Student: What is the target, and where is the binder meant to sit?

Tutor: It is IscX, an Fe-S assembly protein from Planctomycetota. The site combines helical surface with neighbouring loops, and the binder is a nanobody. Every structure and change in binding we discuss is computed, not measured.

Student: The target sequence is: MTDTFHWLDVQRIAEELNDTHPDLDPLHVNFVDLKNMVMNLEGFEEQPGHPVNERILEAIQQHWIEERDG

The starting nanobody is: EVQLVESGGGLVQPGGSLTLSCAASGFNISYLNMAWYRQAPGKKRELVAGIRNDGNTKYMDSVKGRFTISRDNAKNSVYLQMNSLRAEDTAVYYCATAARLRIDLSDENYYDLWGQGTLVTVSS

Modelled complex:
Amino acid sequence: MTDTFHWLDVQRIAEELNDTHPDLDPLHVNFVDLKNMVMNLEGFEEQPGHPVNERILEAIQQHWIEERDG
Amino acid sequence: EVQLVESGGGLVQPGGSLTLSCAASGFNISYLNMAWYRQAPGKKRELVAGIRNDGNTKYMDSVKGRFTISRDNAKNSVYLQMNSLRAEDTAVYYCATAARLRIDLSDENYYDLWGQGTLVTVSS
């Protein structure tokens, strides 16, 4: 697997979450669970020096909601 | 590694032009807000131009009509075309990215990653 992505790839993350969790409502997933779900995605690589924060998790949620509605 | 790298800075005469480039690596900019900020010695860092993921742009008043921000998502890069340069444009120019949608592009606290900067000097 050579296709990897990072916390800043919020749209890719949203697509993966929507594909692997089609029955979940993004608004009902708390940020602790959201962070864990992202870290378990195939191809996700957390990189040193760029830790996730609430701003990034909010961005992922925004993109996931929009991906669900599209 | 995840980074933004600016290039294209240098010494230029008043009235001249420069093109700054910002290359992103380790992530895809296509769905991110991108911006150029600048900081002159002794001044606060300020927005020069921003471009949203949907292509909407914002410019500070003093650069409108002279500077153009653009993005090339296929090259994972953002550009700043600077024309009619003035001495007051002398600064270190920074590229920055923000993942959160619908932000105030001029609020630097929304930006998640910054480049190291490229120096632009406008001098006779």
């Amino acid at each position: 697997m050579t296709d990897t992505f990072h916390w800043l790839d919020v749209q890719r993350i949203a697509e993966e979450l929507n594909d692997t969790h089609p029955d979940l409502d993004p608004l009902h997933v708390n940020f602790v669970d959201l962070k864990n779900m992202v870290m378990n995605l195939e191809g996700f690589e957390e990189q040193p020096g760029h830790p996730v924060n609430e701003r990034i998790l909010e961005a992922i949620q925004q993109h996931w909601i929009e991906e669900r509605d599209g | 590694e995840v980074q933004l790298v600016e290039s294209g800075g240098g010494l230029v005469q008043p009235g001249g032009s420069l093109t700054l480039s910002c290359a992103a690596s380790g992530f895809n900019i296509s769905y991110l807000n991108m911006a150029w900020y600048r900081q002159a010695p002794g001044k606060k860092r300020e927005l020069v131009a921003g471009i949203r993921n949907d292509g909407n742009t914002k410019y500070m008043d003093s650069v409108k009509g002279r500077f153009t921000i653009s993005r090339d998502n296929a090259k994972n890069s953002v550009y700043l075309q600077m024309n009619s340069l003035r001495a007051e444009d002398t600064a270190v120019y920074y590229c920055a990215t923000a993942a959160r949608l619908r932000i105030d592009l001029s609020d630097e606290n929304y930006y998640d990653l910054w480049g190291q900067g490229t120096l632009v000097t406008v001098s006779s």

How do they meet?

Tutor: We number sequentially along each chain, without an antibody scheme. The binder's CDR3 loop forms salt bridges from Arg100, Arg102 and Asp112 to target Glu58, Glu66 and Arg55, respectively. CDR1 lies along target Leu8, Asp9 and Gln11, while framework Val2 meets target His6, Gln47 and His50. Each candidate carries one swap in the binder and is compared with the reference, our best design so far.

Student: If we make Ala99Val, do we lose affinity?

Tutor: Yes, predicted affinity falls. Ala99 in CDR3 rests against target Val10, whereas the valine candidate cannot be placed reliably. Valine branches right beside the backbone, which may be awkward here.

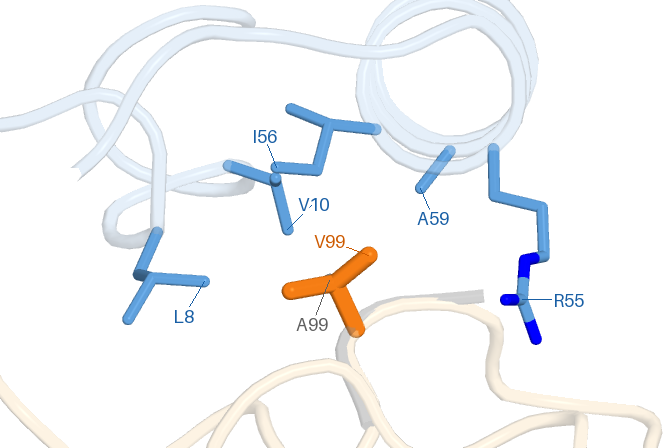
Ala99Val, with the old side chain gray, the new one orange, and target residues including Val10 and Ala59 blue. Each close-up shows one of several predicted models, with close polar atoms joined by dashes; the text goes by what most predictions agree on, which may be fewer bonds.

Student: How would you classify Arg102Tyr: enhancing, neutral or detrimental?

Tutor: Neutral, as modelled. This CDR3 residue trades a salt bridge with target Glu66 for a hydrogen bond to it, so one polar contact may stand in for the other. The start remains the reference.

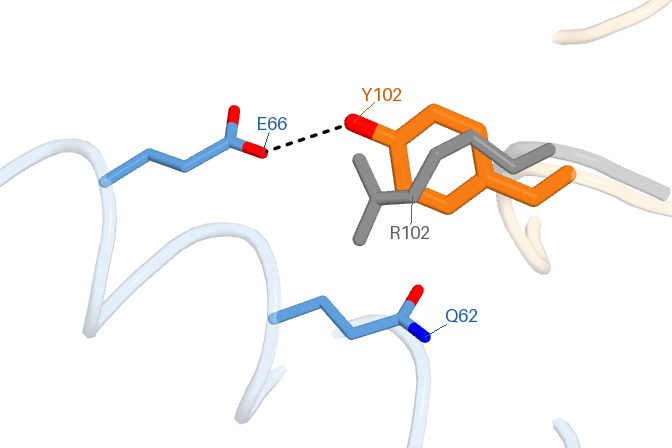
Arg102Tyr beside target Gln62 and Glu66.

Student: If Gly26Lys were the only difference from the reference, would binding remain the same?

Tutor: Yes, it is predicted to stay about the same. Either residue at this CDR1 position only grazes target His6 and Asp9, so the added charge apparently finds no useful partner. Glycine stays.

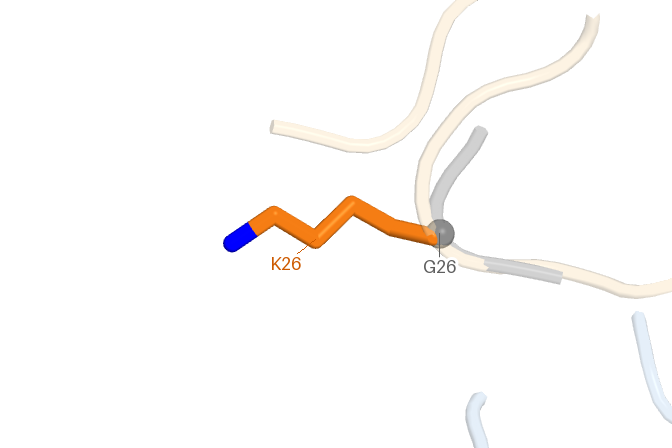
Gly26Lys, with no target residue close enough to draw.

Student: Does Tyr31His leave affinity intact?

Tutor: Yes, computed affinity is essentially unchanged. Both rings lie against target Gln11 from CDR1 and seem to serve equally well in this setting. The swap is not carried forward.

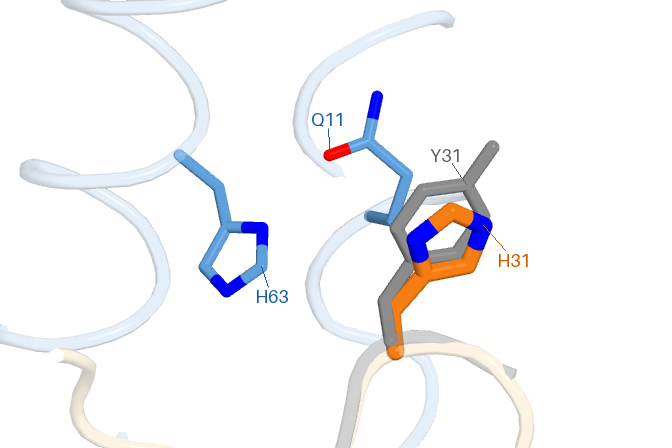
Tyr31His near target Gln11 and His63.

Student: Does Ala99Leu strengthen or weaken the complex?

Tutor: It strengthens the modelled complex and becomes the reference. Leucine keeps the contact with target Val10 and adds a backbone hydrogen bond to target His63. Binder Gly26 gains one to target His6, and binder Arg100 moves near the like-charged target Arg55. Binder Val2 exchanges target His6 and Gln47 for Leu8, which binder Leu113 releases. Leucine branches farther out than valine, so it may fill this hydrophobic spot without crowding the backbone.

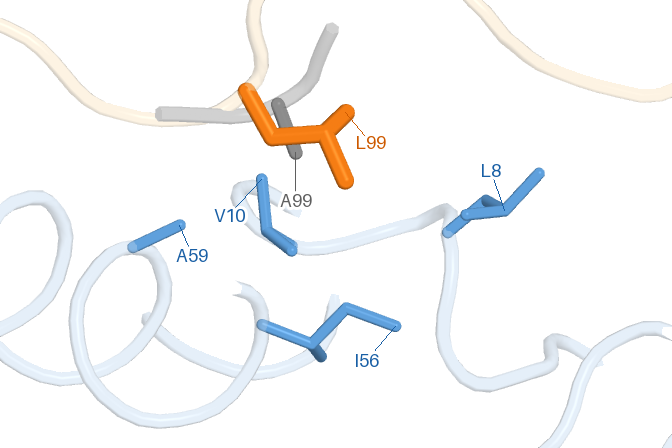
Ala99Leu among target Leu8, Val10, Ile56 and Ala59.

Student: What would you expect Leu101Met to do to binding, if anything?

Tutor: Probably weaken it greatly. Leu101 in CDR3 nestles against target Gln62, His63 and Glu66, with a backbone hydrogen bond to Gln62. Methionine yields no dependable arrangement. Since it is also hydrophobic, leucine's shape may be what matters.

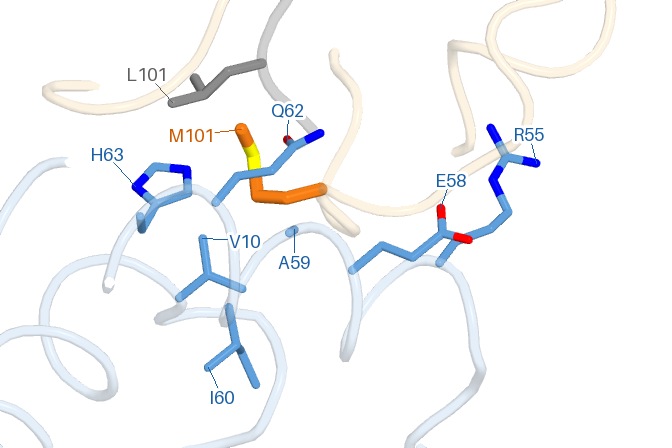
Leu101Met laid onto the reference pose, near target Ala59, Gln62 and His63.

Student: If we make Tyr110Trp, do we lose affinity?

Tutor: Yes, predicted affinity falls steeply. This CDR3 position keeps its backbone hydrogen bond to target Arg55, and all that disappears is binder Arg100's closeness to that same arginine. The contacts don't explain the loss.

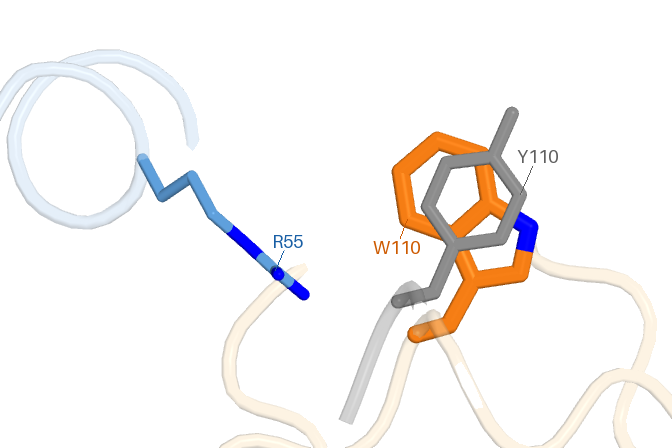
Tyr110Trp beside target Arg55.

Student: Is Asn28Asp enhancing, neutral or detrimental?

Tutor: Strongly detrimental, by prediction. In the reference, Asn28 of CDR1 just brushes target Asp9; with aspartate, the binder's placement is uncertain. Repulsion between the two carboxylates is a plausible cause.

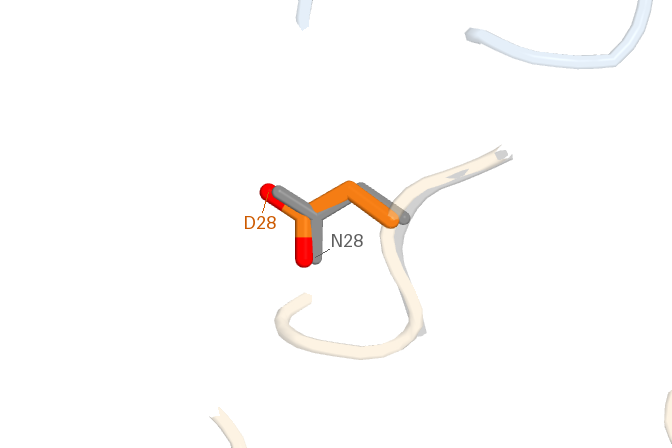
Asn28Asp laid onto the reference pose, with no target residue close enough to draw.

Student: With Leu32Trp as the only difference, would binding remain the same?

Tutor: No, it is expected to decrease sharply. Leu32 in CDR1 makes only glancing contact with target Val10 and His63. Tryptophan gives no trustworthy complex, perhaps because its large double ring lacks room.

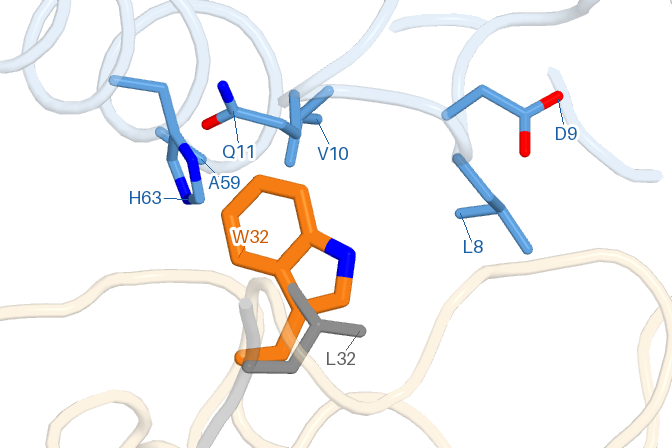
Leu32Trp laid onto the reference pose, near target Val10, Gln11 and His63.

Student: Does Leu101Phe leave affinity intact?

Tutor: No, computed affinity drops a long way. Leucine's fit against target Gln62, His63 and Glu66 gives way to an uncertain placement. A rigid ring fares poorly just as flexible methionine does, again suggesting that hydrophobicity alone is insufficient.

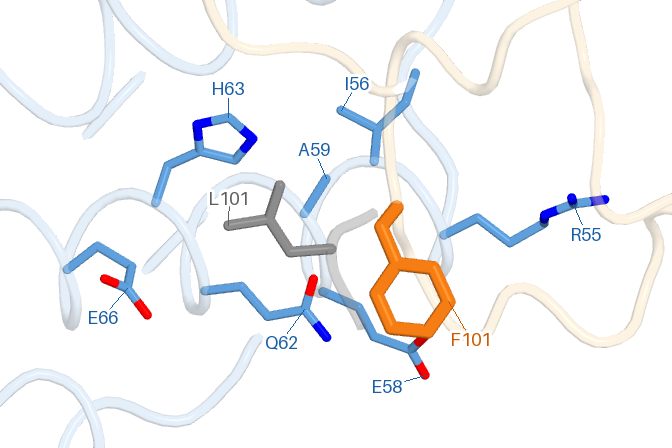
Leu101Phe laid onto the reference pose, near target Gln62, His63 and Glu66.

Student: Does Gly26Pro strengthen or weaken the complex?

Tutor: It weakens it severely in the prediction. The backbone hydrogen bond to target His6 is lost, although proline leans on target His6 and Gln47. Binder Val2 also regains target Gln47, and binder Leu99 reaches target Leu8 and Ile56, so more contacts need not mean a better design. Unlike glycine and the lysine tolerated earlier, proline has no backbone NH and locks the chain, which may be the cost.

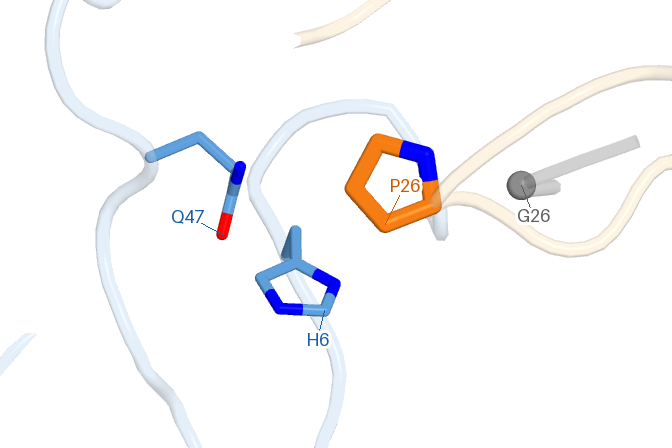
Gly26Pro beside target His6 and Gln47.

Student: What would you expect from Leu101Lys?

Tutor: Probably weaker binding. Lysine keeps the backbone hydrogen bond to target Gln62, still touches target His63 and Glu66, and adds a salt bridge to Glu66, but loses the packing against Gln62. The charge pair apparently cannot replace leucine's fit.

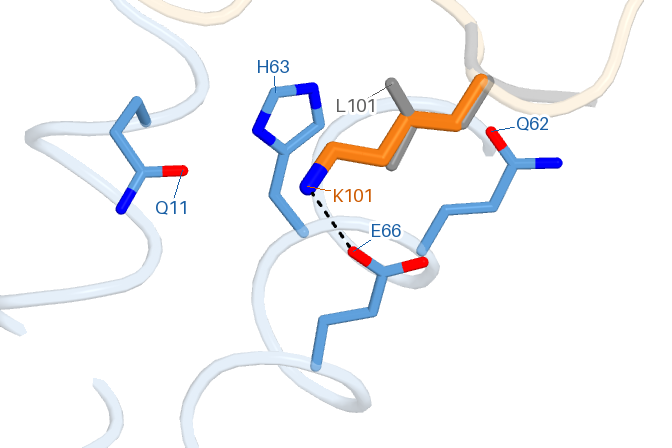
Leu101Lys with target Gln62, His63 and Glu66.

Student: If we make Arg100Asp, do we lose affinity?

Tutor: Yes, the predicted loss is large. Arg100 in CDR3 lies along target Arg55 and Ala59 and forms a salt bridge with target Glu58. Aspartate leaves the complex poorly defined. It would remove the like-charge pairing with Arg55, but presumably also sacrifices the bridge and puts a negative charge near Glu58.

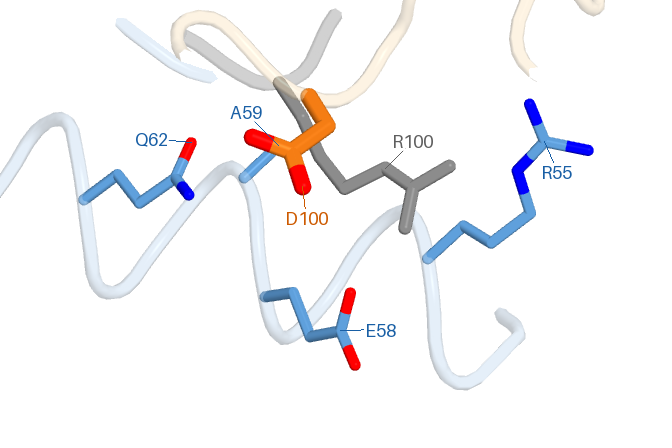
Arg100Asp laid onto the reference pose, near target Arg55, Glu58 and Ala59.

Student: On the reference carrying Leu99, is Tyr31His enhancing, neutral or detrimental?

Tutor: Enhancing, as modelled, and this candidate becomes the reference. Histidine sits against target Gln11 as tyrosine does, while binder Arg100 gains contact with target Gln62. The swap is neutral with Ala99, so the smaller ring may help only once Leu99 has adjusted the interface.

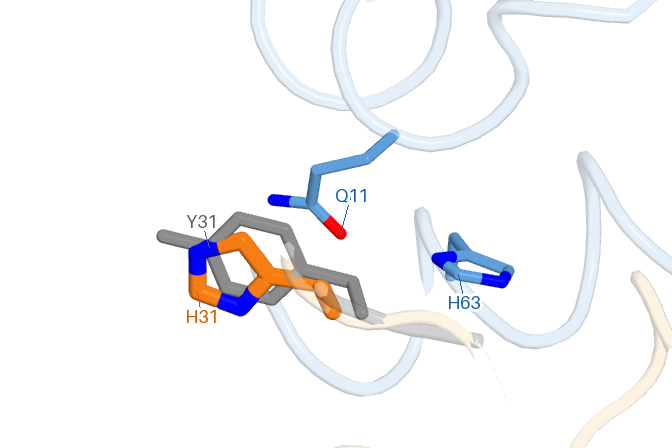
Tyr31His beside target Gln11 and His63.

Student: If Tyr111Glu were the only difference, would binding remain the same?

Tutor: No, predicted binding decreases greatly. Tyr111 only skims target Arg55, yet the glutamate candidate has no reliable placement. That slight contact explains little; the ring might instead support the shape of its own loop, CDR3.

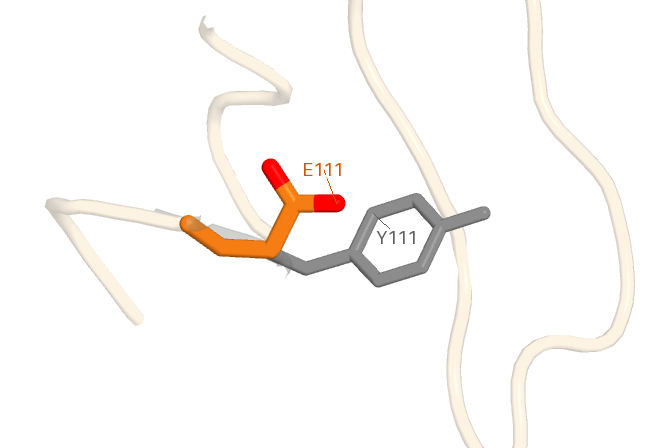
Tyr111Glu, with no target residue close enough to draw.

Student: With Leu99 and His31 in place, does Arg102Tyr leave affinity intact?

Tutor: Predicted affinity actually increases, making this the reference. The salt bridge to target Glu66 again becomes a hydrogen bond, but now tyrosine also rests against target Gln62 and makes a backbone hydrogen bond to it. Those additions may explain why a previously neutral swap helps. We cannot tell whether that requires Leu99, His31 or both.

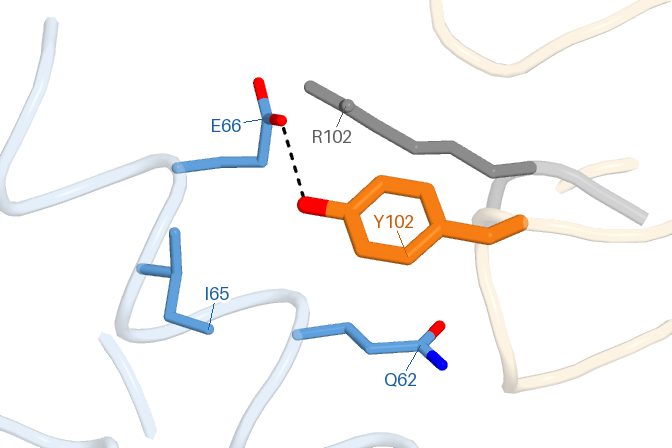
Arg102Tyr with target Gln62, Ile65 and Glu66.

Student: Does Tyr102Trp strengthen or weaken the complex?

Tutor: Neither, according to the prediction. Tryptophan preserves the contacts with target Gln62 and Glu66 and reaches target Ile65, while binder Asn53 gains a hydrogen bond to Glu66. There seems to be room for a larger ring but no clear benefit, so tyrosine stays.

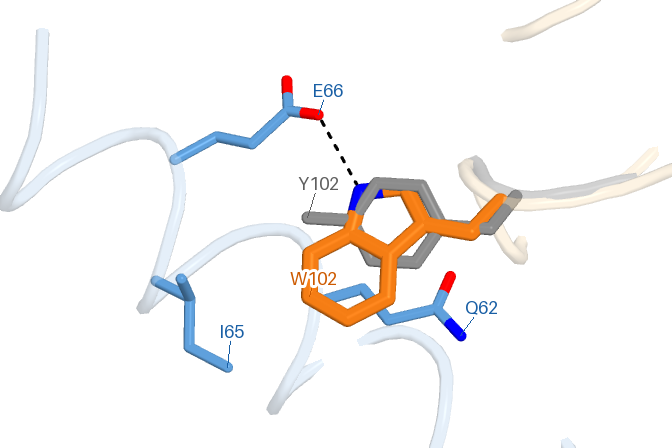
Tyr102Trp with target Gln62, Ile65 and Glu66.

Student: What would you expect Leu99Ser to do, if anything?

Tutor: Probably weaken binding drastically. Leucine offers contact with target Val10 and a backbone hydrogen bond to target His63, while the serine candidate cannot be positioned with confidence. A small polar side chain likely leaves that hydrophobic spot unfilled.

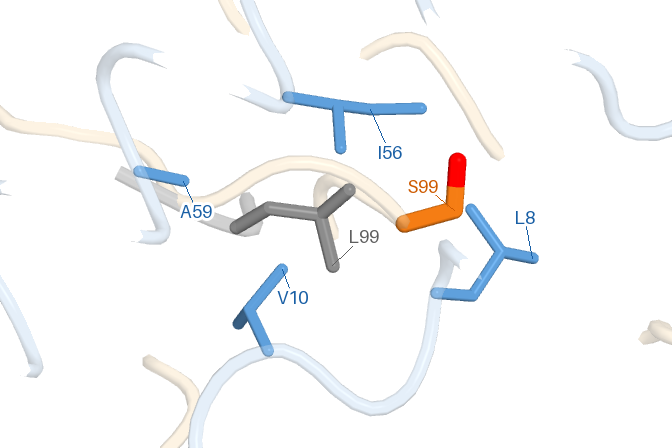
Leu99Ser laid onto the reference pose, among target Leu8, Val10, Ile56 and Ala59.

Student: Which candidate ranks best overall?

Tutor: The one combining Ala99Leu, Tyr31His and Arg102Tyr. It is predicted to bind far better than the start, with a confidently modelled interface.

Its sequence is: EVQLVESGGGLVQPGGSLTLSCAASGFNISHLNMAWYRQAPGKKRELVAGIRNDGNTKYMDSVKGRFTISRDNAKNSVYLQMNSLRAEDTAVYYCATALRLYIDLSDENYYDLWGQGTLVTVSS

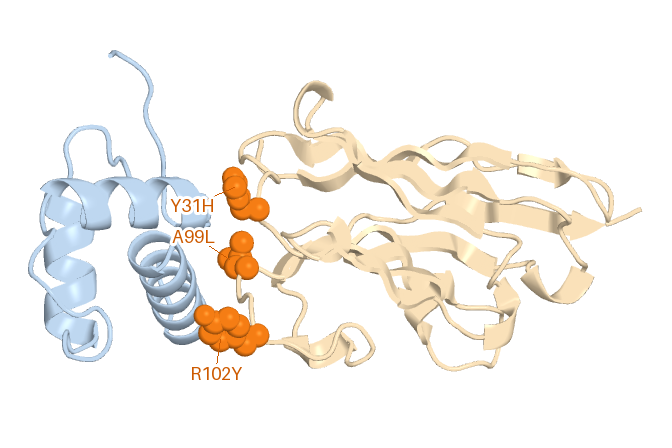
The whole final complex, with the target pale blue, the binder pale orange, and side chains that differ from the start as orange spheres.

Student: So what does this target want from a binder?

Tutor: The predictions favor a CDR3 closely fitted to the helical surface. That means leucine at binder position 99 against target Val10, arginine at 100 paired with target Glu58, and leucine at 101 against target Gln62 and His63. With Leu99 present, they prefer histidine at binder position 31 beside target Gln11. With both, they favor tyrosine or tryptophan at 102, a ring that covers target Gln62 and hydrogen-bonds to target Glu66.

Around that core, target Arg55 is held by a salt bridge from binder Asp112 and backbone hydrogen bonds from binder Asn109 and Tyr110. Binder Gly26 and Asn28 make backbone hydrogen bonds to target His6 and Asp9, and binder Val2 touches target Leu8 and His50.

Student: And what should a binder avoid?

Tutor: The predictions disfavor valine or serine at 99, methionine, phenylalanine or lysine at 101, acidic residues at 28, 100 and 111, proline at 26, and tryptophan at 32 or 110. They favor keeping Leu32 and Tyr111 even though those hardly meet the target, and they appear to reward a well-fitting side chain more than added bulk or charge.